# Side-chain replacements in a minibinder against bacterial isopentenyl-diphosphate Delta-isomerase

The starting design was a 93-residue minibinder that laid five β-strands against a helix and neighbouring loops of bacterial isopentenyl-diphosphate Delta-isomerase.

Target sequence: MEHVVLVDQHNAVLGTLPKSQVHTLETPLHRGFSVFIFNQAGELLLQQRSFNKLTWPGFWSNSCCGHPALGESVAEAIQRRVALELGMQVHDLQEALPDFQYRCEYGGVVENEICPVWLACTHDEPIPNPLEVAATRWIAWEDFKQVLAADVAGHYSPWCKLETALLDKSWSNSANRSGVPMSCQSPAKYSPLT

Starting binder sequence: MSLRATVRSIMENPSGTLAINFMIEDEETDELLAVLVVFARRVGDRYSGTIVAILEADGDEYLLPSDPLEASVDEIAEHYGEEGVAFLRERRR

Folding the sequences together gives this model.
Amino acid sequence: MEHVVLVDQHNAVLGTLPKSQVHTLETPLHRGFSVFIFNQAGELLLQQRSFNKLTWPGFWSNSCCGHPALGESVAEAIQRRVALELGMQVHDLQEALPDFQYRCEYGGVVENEICPVWLACTHDEPIPNPLEVAATRWIAWEDFKQVLAADVAGHYSPWCKLETALLDKSWSNSANRSGVPMSCQSPAKYSPLT
Amino acid sequence: MSLRATVRSIMENPSGTLAINFMIEDEETDELLAVLVVFARRVGDRYSGTIVAILEADGDEYLLPSDPLEASVDEIAEHYGEEGVAFLRERRR
């Protein structure tokens, strides 16, 4: 049974709970992560959450989210969940928003996370796990920003809107104005094994 | 219960690490019951691999730390496919 790590406002461990028990109207603060995965063309992978998920069923969101286990690094949790949900491996992981935290509600269920945001690169195409992921899509960063700005009906997760705005602000203030991490743009594609 | 593990994908990143994904299904109904992931790292002309996690259809995920098996890719896949089936069978008793 998967457990989430409960924390105080300073990310100090208070205990763990089974994941099945954590998301209520009074969800305790716990550890999460978000990852934004880019291909060698600089496109972002989006996922549509399975319609059977307890939290935000059917919503479009960033590439992958998850909950580190006690004693598991965020990088390890990213690799594990990306493999489980998308059948992919990632590389060149980097922490982009280490202090991101959010709380949001949908359909009587609350998310409440200290949720560092990471970037990653891949050579892989997604093989969506139908238990977790309904659909996937590659999108250019600038097109994604336009999609989010036009999302009046609320088809995208609230955390990915917040995270995208913060990432974009960070990149607008730096030399990397394309929105694509330099480490994701490889001069040659790796030959796949079969 | 009769269970079948099938390799869904094998993908290697440039560092030589493999991700082997399995679907575990009910043999009679073809219902997808779980997904299993194995990571393996290249060691000479072989690989060293272990189960990373099993995710069941009801959303329960299990972290299954184990000693790595050093073998060929096919041997790793067969061994851990069988181990994943055995784990689910025991849980569903």

On the binder's first strand, Arg8, Met11 and Asn13 met target loop residues Gln89, Asp124, Ile127 and Pro128. Binder Val37, Phe39, Val52, Ala53 and Leu63 covered the target helix from Gln79 to Leu84, while binder Leu32, Val35, Leu55 and Ala57 lay along the target loop from Asn129 to Glu132. On the fifth strand, binder Glu61 formed salt bridges with target Arg80 and Arg81.

All structures and effects on binding were computed, not measured. Each design was built on, and compared with, the best one so far, called the template.

## Design 1: p.Val35Leu

With p.Val35Leu in the binder's third strand, predicted affinity fell. Valine had rested against target Asn129. The leucine design could not be placed reliably on the target, so its contacts offered no explanation. The starting design remained the template.

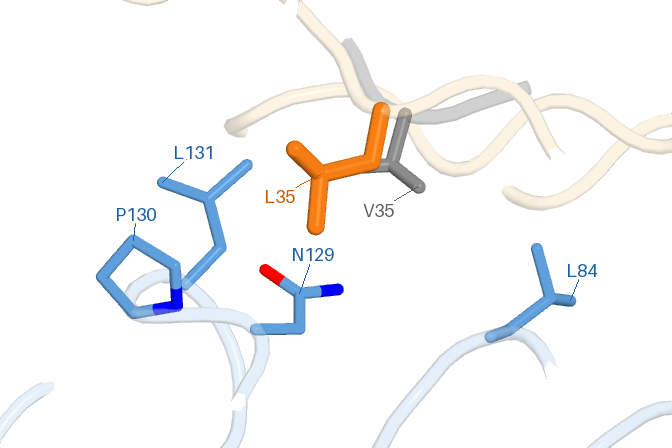
The p.Val35Leu site beside target Leu84, Asn129, Pro130 and Leu131, with the old side chain gray, the new one orange and target residues blue. The close-ups each come from a single predicted structure, whose polar contacts are dashed; some don't hold up in repeat predictions, and the text doesn't count them.

## Design 2: p.Met11Arg

The first-strand replacement p.Met11Arg gave a far better predicted binder. Arginine kept methionine's backbone hydrogen bond to target Gln89 and its packing against target Asp124 and Ile127. It also hydrogen-bonded to the backbone of target Gly87 and Glu125. A long side chain tipped with hydrogen-bond donors suits exposed loop carbonyls, which probably explained the gain. Although binder Asp60 lost contact with target Met1, this design became the template.

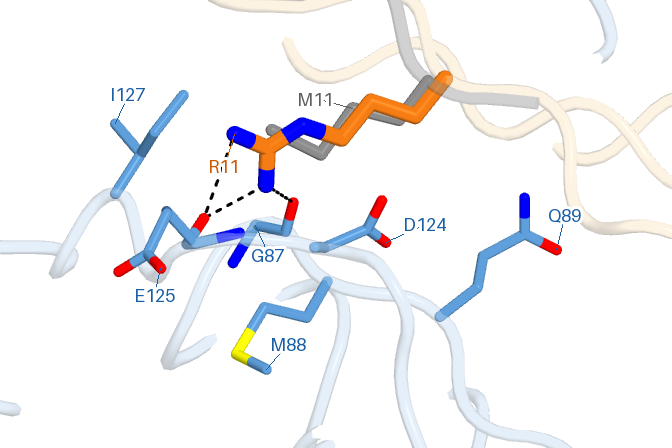
The p.Met11Arg site among target Gly87, Gln89, Asp124, Glu125 and Ile127.

## Design 3: p.Val52Phe

In the fourth strand, p.Val52Phe was predicted to be strongly deleterious. Valine had lain against target Arg80, whereas phenylalanine found no lasting partner, and binder Ala53 lost its contact with that arginine too. The ring may have been too bulky to let the strand settle on the helix. Valine was retained.

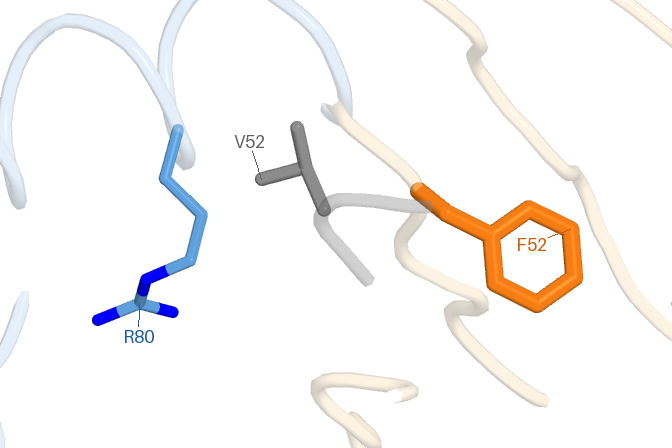
The p.Val52Phe site next to target Arg80.

## Design 4: p.Glu56Gln

Predicted affinity was essentially unchanged by p.Glu56Gln, also in the fourth strand. Both side chains only grazed target Leu131, so the charge probably mattered little. Contacts appeared between binder Pro14 and target His91, and between binder Leu55 and target Leu84, without evident benefit. The template stood.

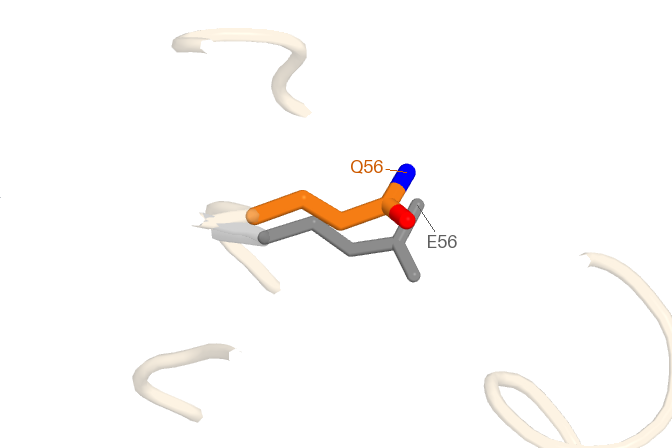
The p.Glu56Gln site, with no target residue near enough to be drawn.

## Design 5: p.Arg11Ala

The design carrying p.Arg11Ala was expected to be a much weaker binder. Alanine preserved the backbone hydrogen bond to target Gln89, but lost the bonds to target Gly87 and Glu125 and the packing against Asp124 and Ile127. The backbone bond was apparently no substitute for the reach of the side chain, and arginine stayed.

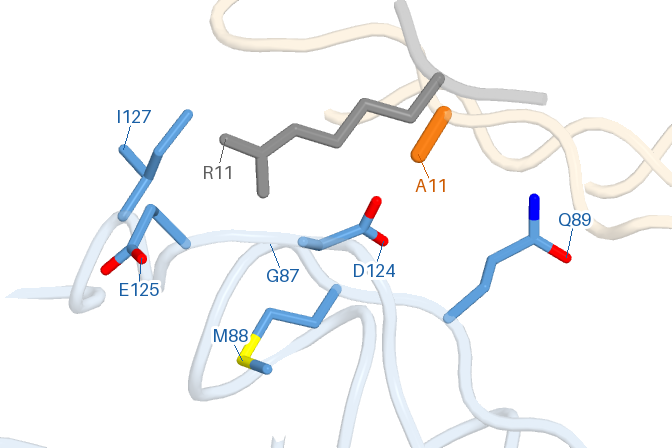
The p.Arg11Ala site with target Gly87, Gln89, Asp124, Glu125 and Ile127.

## Design 6: p.Leu55Asp

Predicted affinity rose with p.Leu55Asp in the fourth strand. In the template, leucine had leaned on target Glu132. Aspartate touched both Glu132 and Leu84 of the target and formed a hydrogen bond to its Asn129, something a leucine side chain cannot do. That bond may have outweighed the cost of placing a negative charge near Glu132. This design became the template.

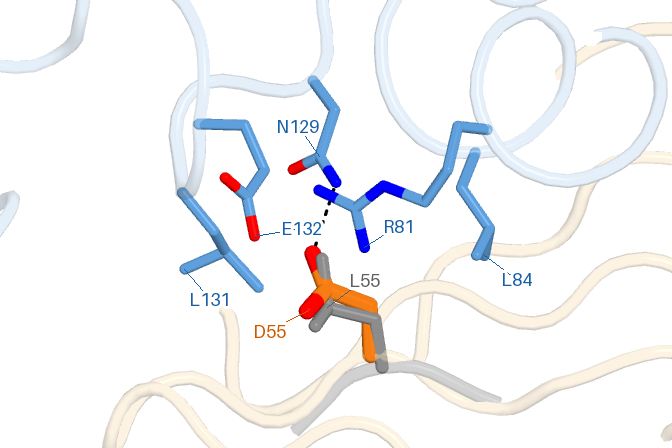
The p.Leu55Asp site amid target Arg81, Leu84, Asn129, Leu131 and Glu132.

## Design 7: p.Asn13Asp

On the first strand, p.Asn13Asp was predicted to be neutral. Aspartate stayed against target Gln89 but lacked the hydrogen bond that asparagine had made to it, suggesting that this bond contributed little overall. The template was unchanged.

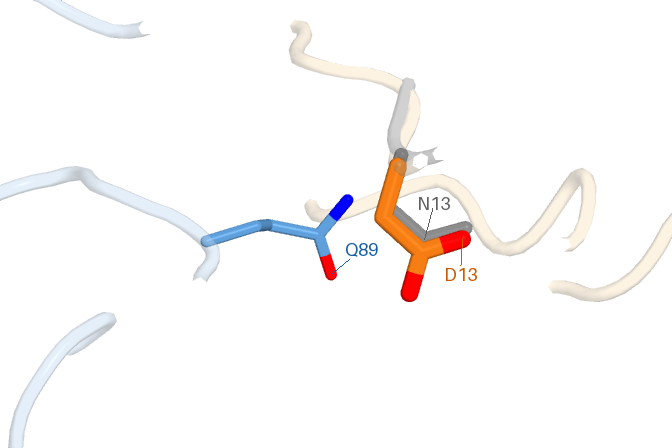
The p.Asn13Asp site beside target Gln89.

## Design 8: p.Arg8Pro, p.Pro14Arg, p.Val37Ala and p.Phe39Val

Together, p.Arg8Pro, p.Pro14Arg, p.Val37Ala and p.Phe39Val made a far poorer predicted binder. Binder Pro8 lost arginine's contacts with target Ile127 and Pro128, and binder Arg14, in a loop, lost proline's contact with target His91. On the third strand, Ala37 kept target Leu84 but not Ala83, while Val39 met target Gln89 instead of the helix.

The binder shifted, gaining contacts with target Pro130 and Leu131 while its Arg11 lost interactions with target Gly87, Gln89 and Asp124. A proline in a strand and smaller side chains over the helix were both plausible causes, but neither was isolated. The set was discarded.

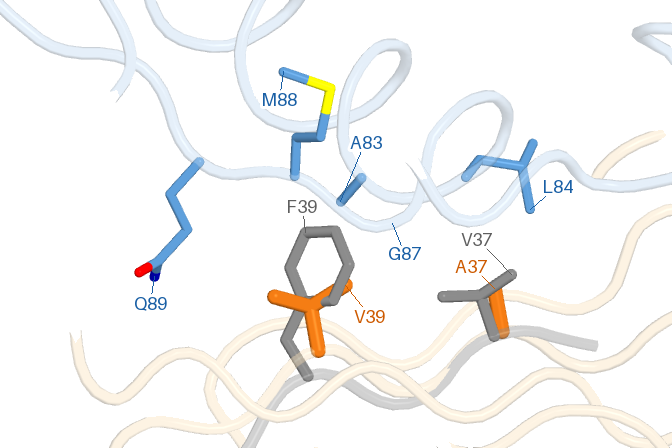
The p.Phe39Val and p.Val37Ala sites near target Ala83, Leu84, Gly87, Met88 and Gln89, with the old binder laid onto the new pose.

## Design 9: p.Arg8Leu, p.Arg11Ser, p.Asp55Leu and p.Asp67Pro

When p.Arg8Leu, p.Arg11Ser, p.Asp55Leu and p.Asp67Pro were combined, predicted affinity fell sharply. Binder Leu8 still touched target Ile127 but could not bond to the Pro128 backbone. Binder Ser11 hydrogen-bonded to target Asp124, where the template's arginine had made a salt bridge, and no longer reached Gly87, Glu125 or Ile127. Binder Leu55 gave up the bond to target Asn129, and binder Val37 left the helix. Loop position 67 had no stable target contact in either form. The loss of polar interactions probably contributed, though the replacements could not be judged separately. None was kept.

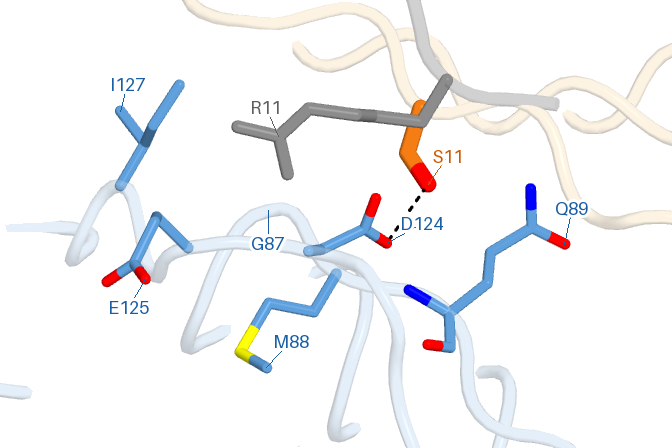
The p.Arg11Ser site among target Gly87, Gln89, Asp124, Glu125 and Ile127.

## Design 10: p.Arg8His, p.Glu12Leu, p.Asn13Leu and p.Glu61Tyr

The combination of p.Arg8His, p.Glu12Leu, p.Asn13Leu and p.Glu61Tyr was predicted to be highly deleterious. Binder Tyr61 still packed against the target, but without glutamate's salt bridges to target Arg80 and Arg81 or its backbone pairing with target Glu2. Binder His8 only brushed target Ile127 and made no bond to Pro128. Binder Leu12 lost a faint contact with target Gln89, and binder Leu13 touched target Gln89 and Asp124 without hydrogen bonding.

Binder Arg11 also lost interactions with those two residues, and new packing against target Ile127, Pro130 and Leu131 did not compensate. Removing an acid from beside the target's arginines was one likely cause among several. The template was retained.

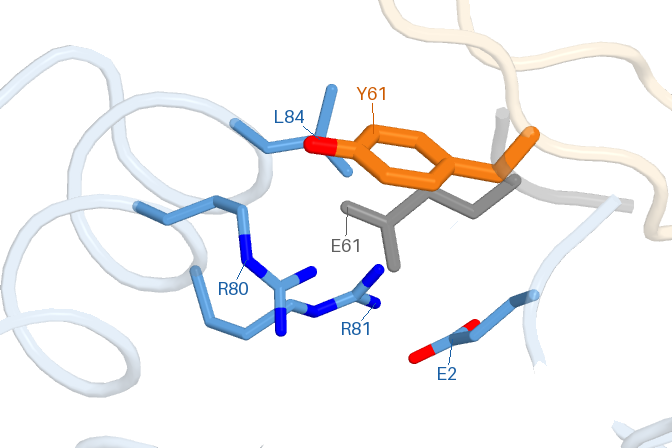
The p.Glu61Tyr site with target Glu2, Arg80, Arg81 and Leu84.

## Design 11: p.Asn13Asp, p.Ser15Asp, p.Ile54Leu and p.Glu56Asp

With p.Asn13Asp, p.Ser15Asp, p.Ile54Leu and p.Glu56Asp, the design was expected to be a stronger binder. The new side chains' own contacts did little to explain this. Binder Asp13 again lacked the hydrogen bond to target Gln89, and Asp15, in a binder loop, had no stable partner. Binder Leu54 and Asp56 merely skimmed target Leu84 and Leu131, respectively.

Nearby, however, binder Asp55 gained a salt bridge with target Arg81 and stopped pressing against target Glu132. This more favorable arrangement of charges may have been responsible, but it could not be traced to any one replacement. Binder Asp60 also regained target Met1, while binder Ala57 eased off target Leu131. All four replacements entered the template.

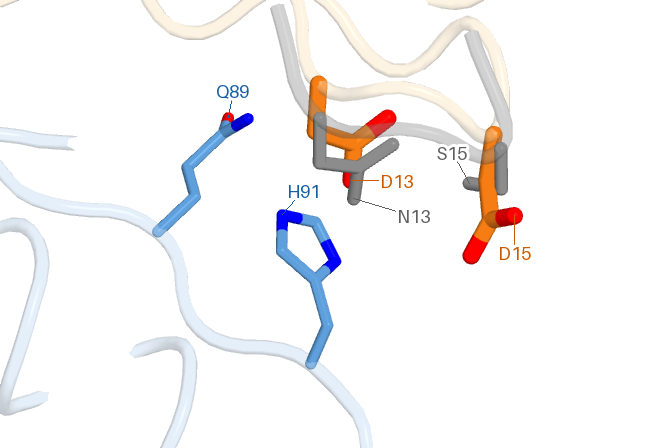
The p.Asn13Asp and p.Ser15Asp sites near target Gln89 and His91.

## Design 12: p.Arg8Pro, p.Arg11Ser, p.Phe39Val and p.Ser48Glu

Introducing p.Arg8Pro, p.Arg11Ser, p.Phe39Val and p.Ser48Glu produced a much poorer predicted binder. Without its first-strand arginines, the binder lost hydrogen bonds to the backbone of target Pro128, Gly87 and Glu125, although its Ser11 bonded to target Gln89. Binder Val39 fell short of target Gln79 and Ala83, and fourth-strand position 48 made no lasting contact before or after. Binder Asp55 also lost its salt bridge with target Arg81. Any of these losses could have contributed, and the set was dropped.

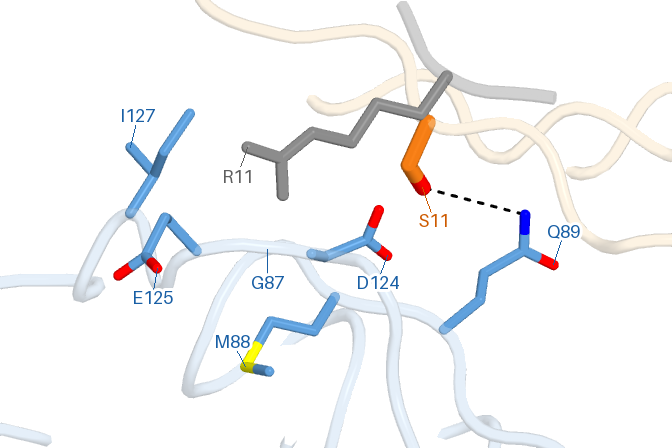
The p.Arg11Ser site beside target Gly87, Met88, Gln89, Asp124, Glu125 and Ile127.

## Design 13: p.Glu12Asp, p.Leu32Glu, p.Ala57Met and p.Leu63Phe

After p.Glu12Asp, p.Leu32Glu, p.Ala57Met and p.Leu63Phe, predicted affinity fell steeply. Binder Leu32, on the third strand, had covered target Pro130 and Leu131, which glutamate hardly reached. Binder Asp12 and Met57 stayed marginal, while binder Phe63 kept target Arg80 and added Ala69. Elsewhere, binder Glu61 lost its packing against target Arg81. A carboxylate is a poor match for a nonpolar patch, making position 32 a reasonable but unproven suspect. The template stood.

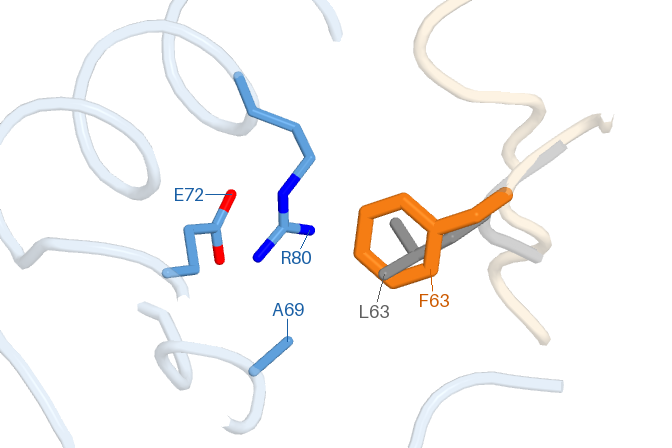
The p.Leu63Phe site with target Ala69, Glu72 and Arg80.

## Design 14: p.Asp55Leu

On its own, the reversion p.Asp55Leu was predicted to be deleterious. Leucine rested against target Glu132 and gave up the salt bridge with target Arg81, the hydrogen bond to Asn129 and the contact with Leu84. As in design 6, the site appeared to prefer a polar partner despite the nearby like charge. Aspartate was kept.

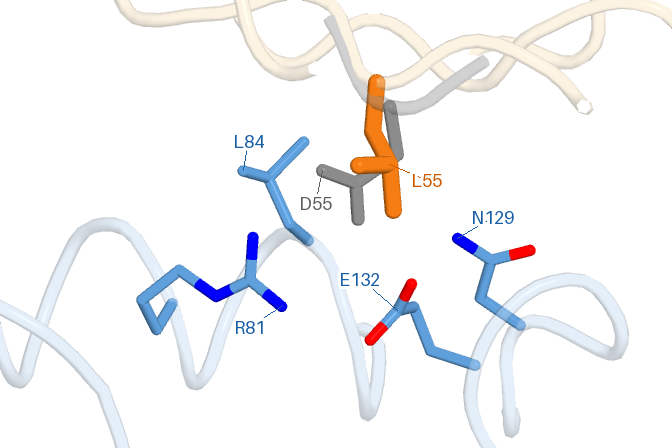
The p.Asp55Leu site amid target Arg81, Leu84, Asn129 and Glu132.

## Design 15: p.Pro14Tyr

The loop replacement p.Pro14Tyr left predicted affinity about the same. Proline had only grazed target His123, whereas tyrosine lay against target His91. Binder Asp60 meanwhile lost target Met1. Extra packing at this edge seemed to offer no net benefit, and proline stayed.

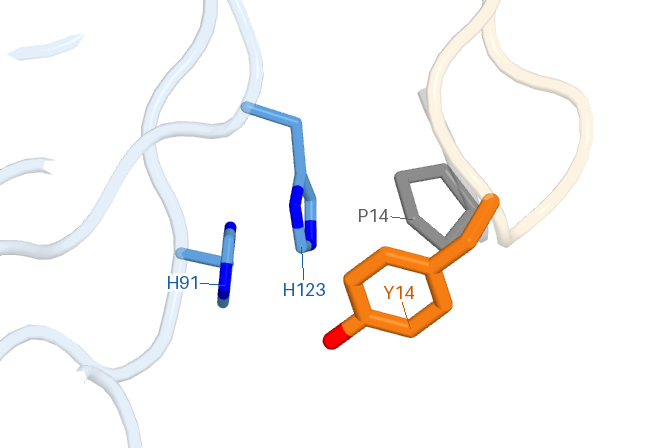
The p.Pro14Tyr site near target His91 and His123.

## The final design and what this target wants

Design 11 was the best overall, a far better predicted binder than the starting design, with a confidently modelled interface. It carried p.Met11Arg, p.Asn13Asp, p.Ser15Asp, p.Ile54Leu, p.Leu55Asp and p.Glu56Asp.

Final binder sequence: MSLRATVRSIREDPDGTLAINFMIEDEETDELLAVLVVFARRVGDRYSGTIVALDDADGDEYLLPSDPLEASVDEIAEHYGEEGVAFLRERRR

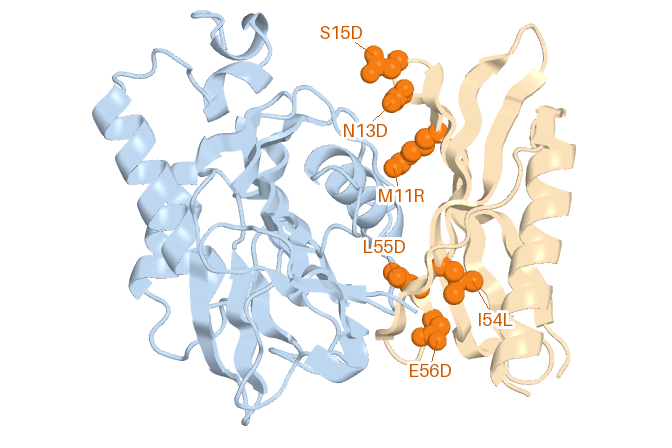
The whole final complex, with the target pale blue, the binder pale orange and side chains that differ from the start as orange spheres.

The predictions most clearly favored two polar side chains on the binder. One was Arg11, long enough to pack against target Asp124 and Ile127 while bonding to the backbone of Gly87 and Glu125. The other was Asp55, a short acid that engaged target Arg81 and Asn129. Single replacements also favored compact valines at binder positions 35 and 52, over leucine and phenylalanine respectively.

With less certainty, because they were changed only in groups, the predictions favored keeping binder Arg8 for the target Pro128 backbone and binder Glu61 for target Arg80 and Arg81. The same held for the binder's nonpolar Leu32 over target Pro130 and Leu131, and its Val37 and Phe39 over the helix. Binder positions 13, 14 and 56 tolerated the single replacements tried. The predictions argued against shortening the first-strand arginines, enlarging the valines at 35 and 52, removing the acids that faced the target's arginines, and shrinking or charging the nonpolar cover.